Student: What surface does the binder cover on this ArsR/SmtB family transcription factor from Microbacterium?

Tutor: A largely helical patch of aromatic and aliphatic side chains, bordered by charged residues and loops.

Student: Here is the target: MDEVEQEDMVFRALTDPTRRTILLLLGSAGQLSVSEISDHFPTIGRTAISAHLRVLREAGLVIEEKEGRRRLYQLGPNRASFAIEFLRQVYESSFVDEASGSRRGRPTREKQRDAQRFARRSVG

And the starting minibinder, our first baseline: SAEEKLKEIKDSLDKLEAIKNKIIEAGKVDQELADELKSTVFKILDQTNEYEKDPGVDEKDEKKALRRFRKLIKELAEALEKAKQ

Modelled complex:
């Protein structure tokens, strides 16, 4: 599989908003079980969440680890992929000229709302 | 129609290319241009998601649009990196 096909798989995995939200949750929490992920999507069944996780795993965006009887998911090796880094930078506007107003190291309330809108944009 | 959805993607890709050229020309990115970039990038993702769901979707056309999108993002990343200097 060439690099172009791998990047295609990553971009296709990122078009779905539920999958983007799952990645944000894992980035924040580090590791979550399917049950913990499903708790964030009360209108989506566990089977659908598992299917999303399968797509994300196939794209290298998450990995599954067993801890006793639990299956824990975390960000995979493609989390630092060009596609993910670019989308994150654009979402957070990290490239805006610092002279134009950015002066804090913490996420602003606006950046937190952008993360929520990132998750919510494709409901619908 | 699937043809209309594909045209919308192509129009958004044209806009993304124009944004890239503005960044290259200006050598820096203010918040207004950053907002336009963000809106356009995520618009393309949403349009692609909807096109993939359309029963009239053409896999060859979708692949071509995604490849153009990837190429533009690569060029934008270079332009954004230079603008930080």
């Amino acid at each position: 599989m060439d690099e172009v096909e791998q990047e295609d798989m990553v971009f296709r995995a990122l078009t779905d908003p539920t999958r983007r939200t799952i990645l944000l949750l894992l980035g924040s929490a580090g590791q979550l079980s399917v049950s913990e992920i499903s708790d964030h999507f009360p209108t989506i069944g566990r089977t659908a969440i598992s299917a999303h996780l399968r797509v994300l795993r196939e794209a290298g965006l998450v990995i599954e680890e067993k801890e006793g009887r639990r299956r824990l998911y975390q960000l995979g090796p493609n989390r630092a992929s060009f596609a993910i880094e670019f989308l994150r930078q654009v979402y957070e506007s990290s490239f805006v000229d610092e002279a134009s107003g950015s002066r804090r190291g913490r996420p602003t309330r606006e950046k937190q709302r952008d993360a929520q809108r990132f998750a919510r944009r494709s409901v619908g | 129609s699937a043809e209309e959805k594909l045209k919308e993607i192509k129009d958004s890709l044209d806009k993304l290319e124009a944004i890239k050229n503005k960044i290259i020309e200006a050598g820096k990115v203010d918040q207004e241009l950053a907002d336009e970039l963000k809106s356009t990038v995520f618009k393309i993702l949403d349009q692609t998601n909807e096109y993939e769901k359309d029963p009239g979707v053409d896999e060859k056309d979708e692949k071509k649009a995604l490849r153009r999108f990837r190429k533009l993002i690569k060029e934008l990343a270079e332009a954004l990196e230079k603008a930080k200097q």

Tutor: All the structures and binding outcomes we discuss come from computation, not measurement.

Student: What happens with p.Asp46Glu and p.Ile73Leu in the binder?

Tutor: This variant is expected to be a weaker binder. In helix 2, Asp46 forms a salt bridge with the target's Arg20, which the longer glutamate does not maintain. In helix 3, Leu73 meets the target's Phe11, Phe82 and Phe86, as isoleucine does. The lost bridge may matter, though packing also shifts elsewhere.

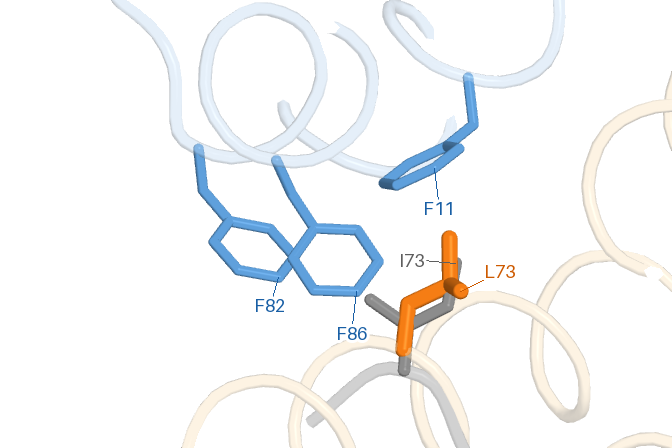
The replacement p.Ile73Leu near Phe11, Phe82 and Phe86, with the old side chain gray, the new one orange and target residues blue. Throughout, dashed lines are the polar contacts of just the one model drawn; some don't hold up in repeat predictions, and the text doesn't count them.

Student: And p.Val29Ile with p.Leu80Lys?

Tutor: A weaker binder is expected. Loop residue 29 still touches the target's Phe95 but loses its backbone hydrogen bond to Asp97. Lys80, in helix 3, keeps leucine's contact with Phe95 and adds a hydrogen bond to the target's Gln89, apparently too little compensation.

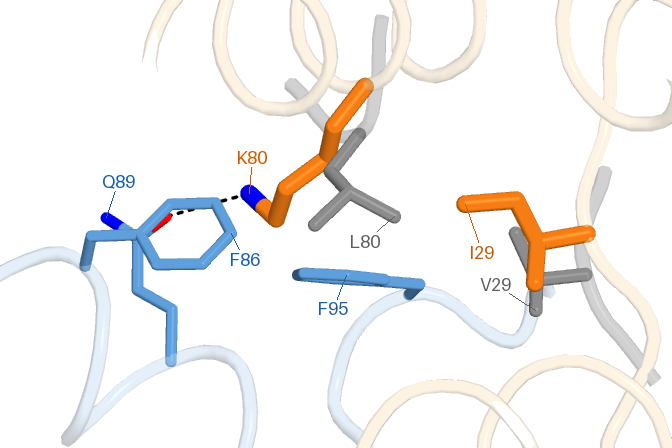
The replacements p.Leu80Lys and p.Val29Ile with target Phe86, Gln89 and Phe95.

Student: What about p.Glu52Leu and p.Leu76Ala?

Tutor: These are also expected to give a weaker binder. Glu52, in helix 2, forms a salt bridge with the target's Arg12, whereas leucine only grazes Arg12 and Thr15. In helix 3, shortening Leu76 removes most of its contact with the target's Phe86.

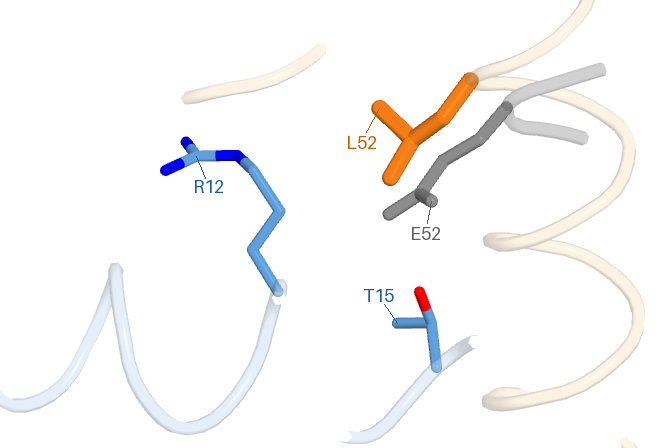
The replacement p.Glu52Leu beside target Arg12 and Thr15.

Student: How does p.Glu52Met fare with p.Lys64Ala?

Tutor: It is expected to be a stronger binder and becomes the baseline. Methionine gives up the salt bridge but lies against the target's Arg12 and Thr15, perhaps because its flexible, unbranched chain fits there. Position 64, in helix 3, makes no lasting contact either way, though its contribution cannot be excluded.

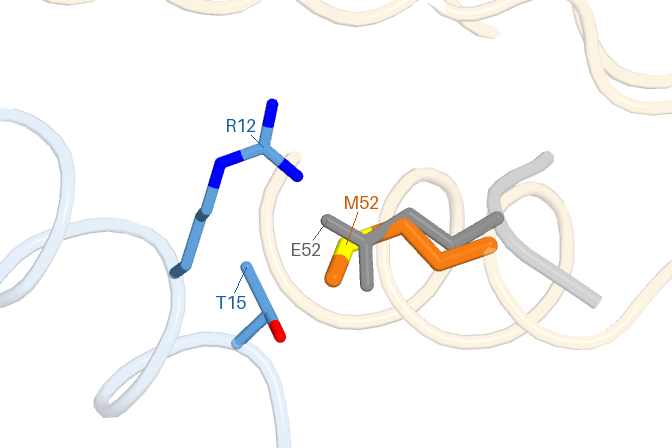
The replacement p.Glu52Met beside target Arg12 and Thr15.

Student: Suppose we add p.Ile73Phe and p.Leu76Val?

Tutor: We expect a weaker binder than the new baseline. Phe73 keeps the target's Phe11 but trades Phe82 and Phe86 for Ala83 and Leu87, while Val76 loses Phe86. Pulling away from that ring plausibly hurts.

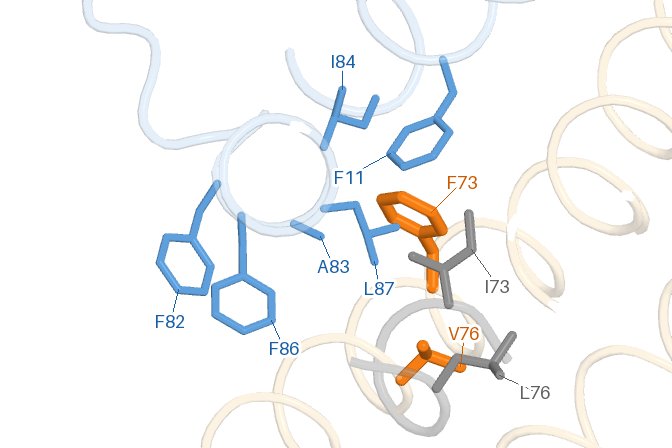
The replacements p.Ile73Phe and p.Leu76Val among target Phe11, Phe82, Phe86 and Leu87.

Student: And p.Leu45Ile with p.Lys74Leu?

Tutor: That variant is expected to be a much weaker binder. In the baseline, Leu45 of helix 2 touches the target's Thr15 and Leu87, and Lys74 of helix 3 touches Phe82. The variant has no reliable placement, so its contacts cannot explain the drop.

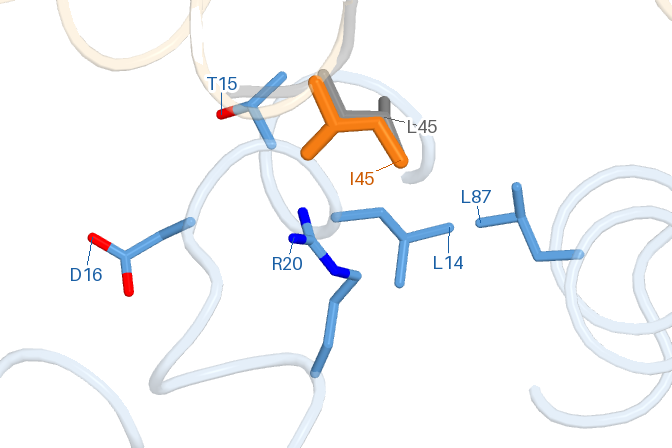
The replacement p.Leu45Ile, overlaid on the baseline pose near target Leu14, Thr15 and Leu87.

Student: What do p.Lys74Glu and p.Leu76Lys do?

Tutor: They are expected to make a much weaker binder, with no dependable pose. One reverses a charge beside the target's Phe82; the other puts a charge against Phe86, where burial could be costly.

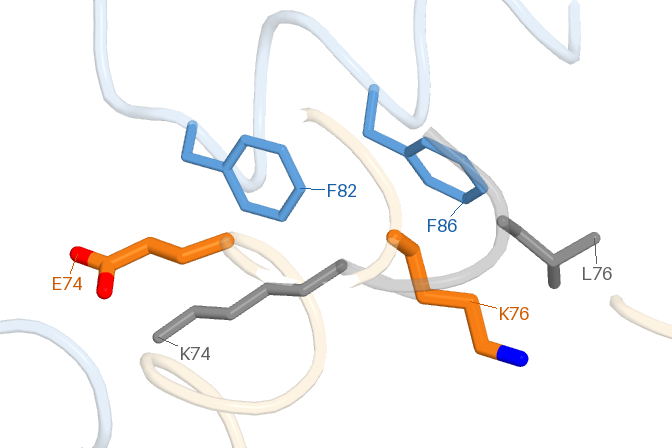
The replacements p.Lys74Glu and p.Leu76Lys, overlaid on the baseline pose near target Phe82 and Phe86.

Student: How about p.Leu45Trp with p.Lys74Leu?

Tutor: Again, a much weaker binder is expected, its placement uncertain. Tryptophan may crowd the target's Thr15 and Leu87. However, both variants that alter Leu45 also carry Leu74, which could be responsible.

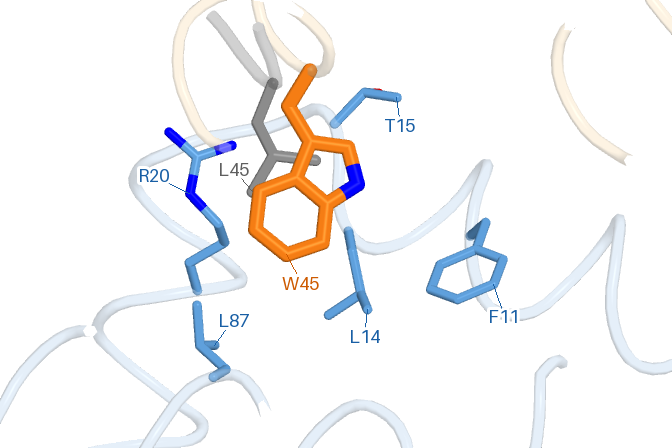
The replacement p.Leu45Trp near target Phe11, Thr15 and Leu87.

Student: And p.Met52Gln with p.Lys74Trp?

Tutor: Expect a comparable binder, so the baseline stays. Gln52 loses methionine's packing on the target's Arg12 but hydrogen-bonds to Thr15. Trp74 retains the target's Phe82 and adds a hydrogen bond to Glu7. Lysine therefore seems dispensable there, at least in this pairing.

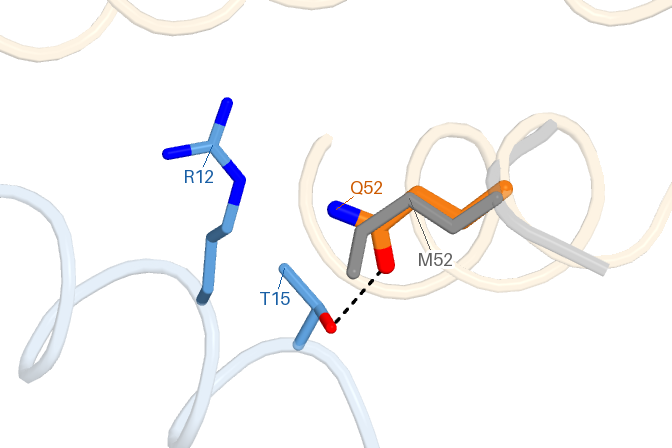
The replacement p.Met52Gln beside target Arg12 and Thr15.

Student: What comes of p.Asp35Asn and p.Ile44Thr?

Tutor: The variant is expected to be a stronger binder, and both replacements carry forward. Neither helix 2 position steadily touches the target, before or after. The binder's Leu45 and Leu66 gain contact with the target's Phe11, suggesting an indirect adjustment, but the cause is unclear.

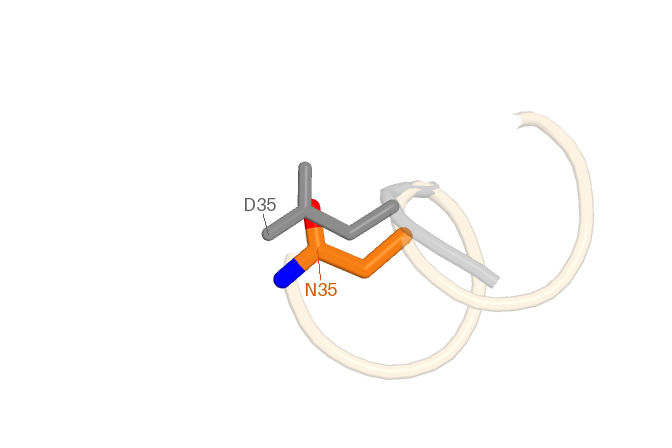
The replacement p.Asp35Asn, with no target residue close enough to draw.

Student: What about p.Val29Thr and p.Leu37His?

Tutor: A much weaker binder is expected, and no trustworthy pose emerges. Val29 and helix 2's Leu37 both cover the target's Phe95, and Leu37 also meets Val90. More polar side chains probably suit this greasy patch poorly.

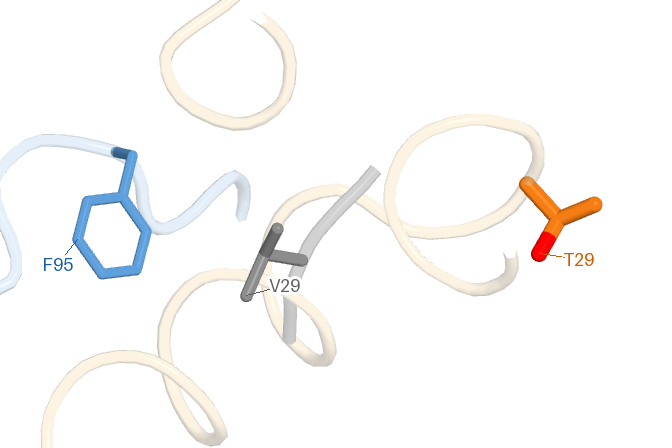
The replacement p.Val29Thr, overlaid on the baseline pose near target Phe95.

Student: And p.Leu37Lys with p.Phe42Ser?

Tutor: This too is expected to be a much weaker binder, without a convincing placement. Lysine brings charge to the target's Val90 and Phe95. Serine removes a helix 2 ring that spans the target's Arg20, Leu87, Tyr91 and Phe118. Either could undermine the interface.

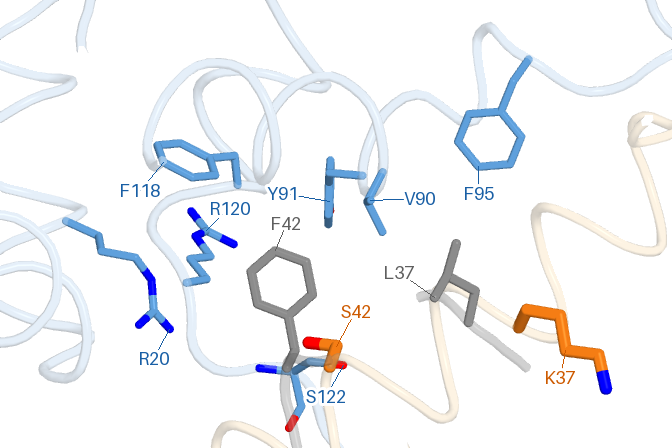
The replacements p.Phe42Ser and p.Leu37Lys, overlaid on the baseline pose near target Val90, Tyr91, Phe95 and Phe118.

Student: How do p.Ser39Gln and p.Leu45Glu fare?

Tutor: They are expected to yield a much weaker binder, whose pose is unresolved. Ser39, in helix 2, has no lasting target contact, while Leu45 nestles among the target's Phe11, Thr15 and Leu87. Burying a carboxylate there is the likelier problem.

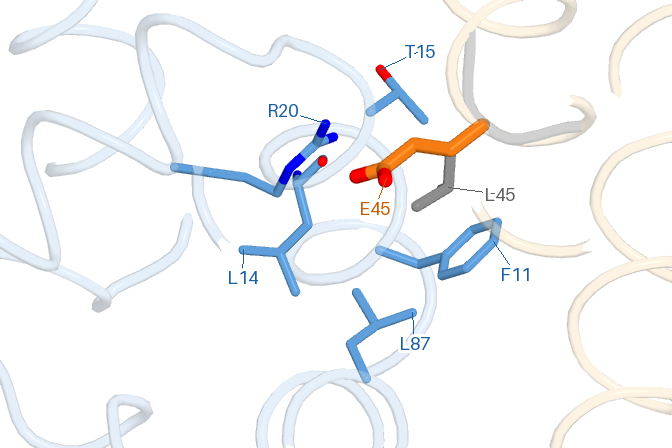
The replacement p.Leu45Glu, overlaid on the baseline pose near target Phe11, Thr15 and Leu87.

Student: What of p.Phe42Ser with p.Arg70Leu?

Tutor: We expect a much weaker binder. Ser42 hydrogen-bonds to the target's Tyr91 but lacks the ring's reach to Arg20, Leu87 and Phe118. In helix 3, Leu70 still touches the target's Glu7 and Phe11, without arginine's salt bridge to Glu7. Both losses may count.

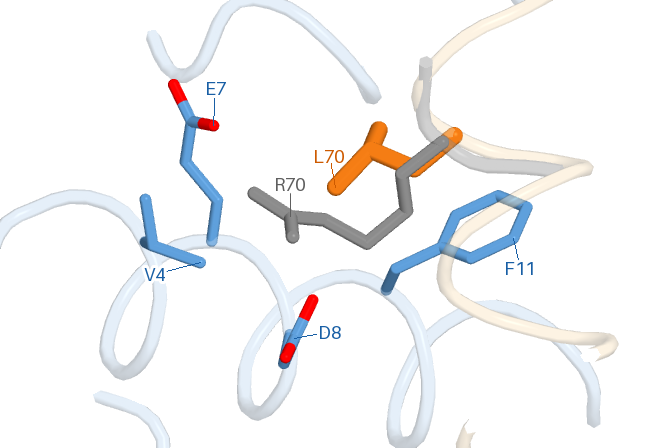
The replacement p.Arg70Leu near target Glu7, Asp8 and Phe11.

Student: And p.Leu66Ile with p.Ala77Ser?

Tutor: This is expected to be a stronger binder and becomes the baseline. Both helix 3 positions keep their target partners: Phe11 and Arg12 for Ile66, Phe82 and Phe86 for Ser77. A subtly better fit is possible, but the contacts do not explain the gain.

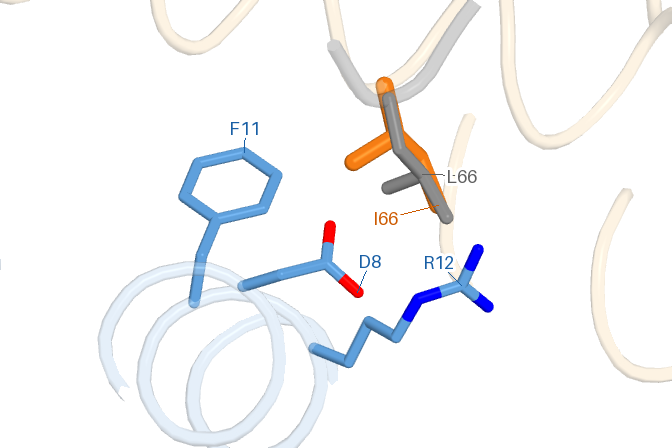
The replacement p.Leu66Ile near target Asp8, Phe11 and Arg12.

Student: What happens with p.Ile73Val and p.Ser77Ala?

Tutor: A weaker binder is expected. Val73 keeps isoleucine's aromatic partners, but Ala77 loses the target's Phe86, and the binder's Ile66 loses Phe11. Alanine reaches Phe86 in earlier designs with Ile73, so shrinking both positions may loosen the packing.

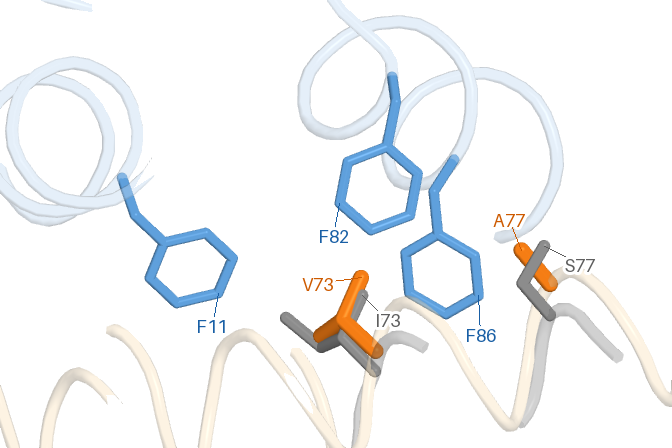
The replacements p.Ile73Val and p.Ser77Ala beside target Phe11, Phe82 and Phe86.

Student: Which design is best overall?

Tutor: The one carrying p.Asp35Asn, p.Ile44Thr, p.Glu52Met, p.Lys64Ala, p.Leu66Ile and p.Ala77Ser. It is expected to be a much stronger binder than the start, with a confidently predicted interface.

Its sequence is: SAEEKLKEIKDSLDKLEAIKNKIIEAGKVDQELANELKSTVFKTLDQTNEYMKDPGVDEKDEKAAIRRFRKLIKELSEALEKAKQ

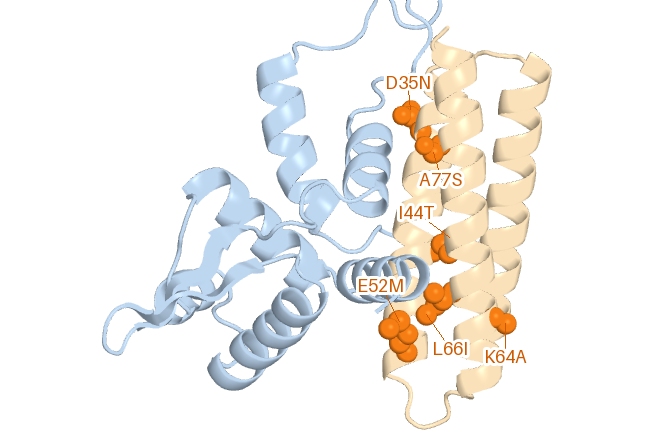
The final complex, with the target pale blue, the binder pale orange and side chains that differ from the start as orange spheres.

Student: So what does this target want from a binder?

Tutor: The predictions favor a hydrophobic center: binder Leu45, Ile66, Phe69 and Ile73 around the target's Phe11, Leu76 against Phe86, Phe42 across Leu87 and Tyr91, and Val29, Leu37 and Leu80 over Phe95. Small Ser77 fits beside the target's Phe82 and Phe86.

At the edges, they favor binder Asp46 opposite Arg20, Arg70 opposite Glu7 and Asp8, and a flexible methionine or glutamine at 52 beside Thr15. Because replacements come in pairs, individual preferences remain inferences. The predictions argue against adding charge to the hydrophobic center, shrinking Phe42 or Leu76, reshaping Ile73, or sacrificing broad packing for a hydrogen bond.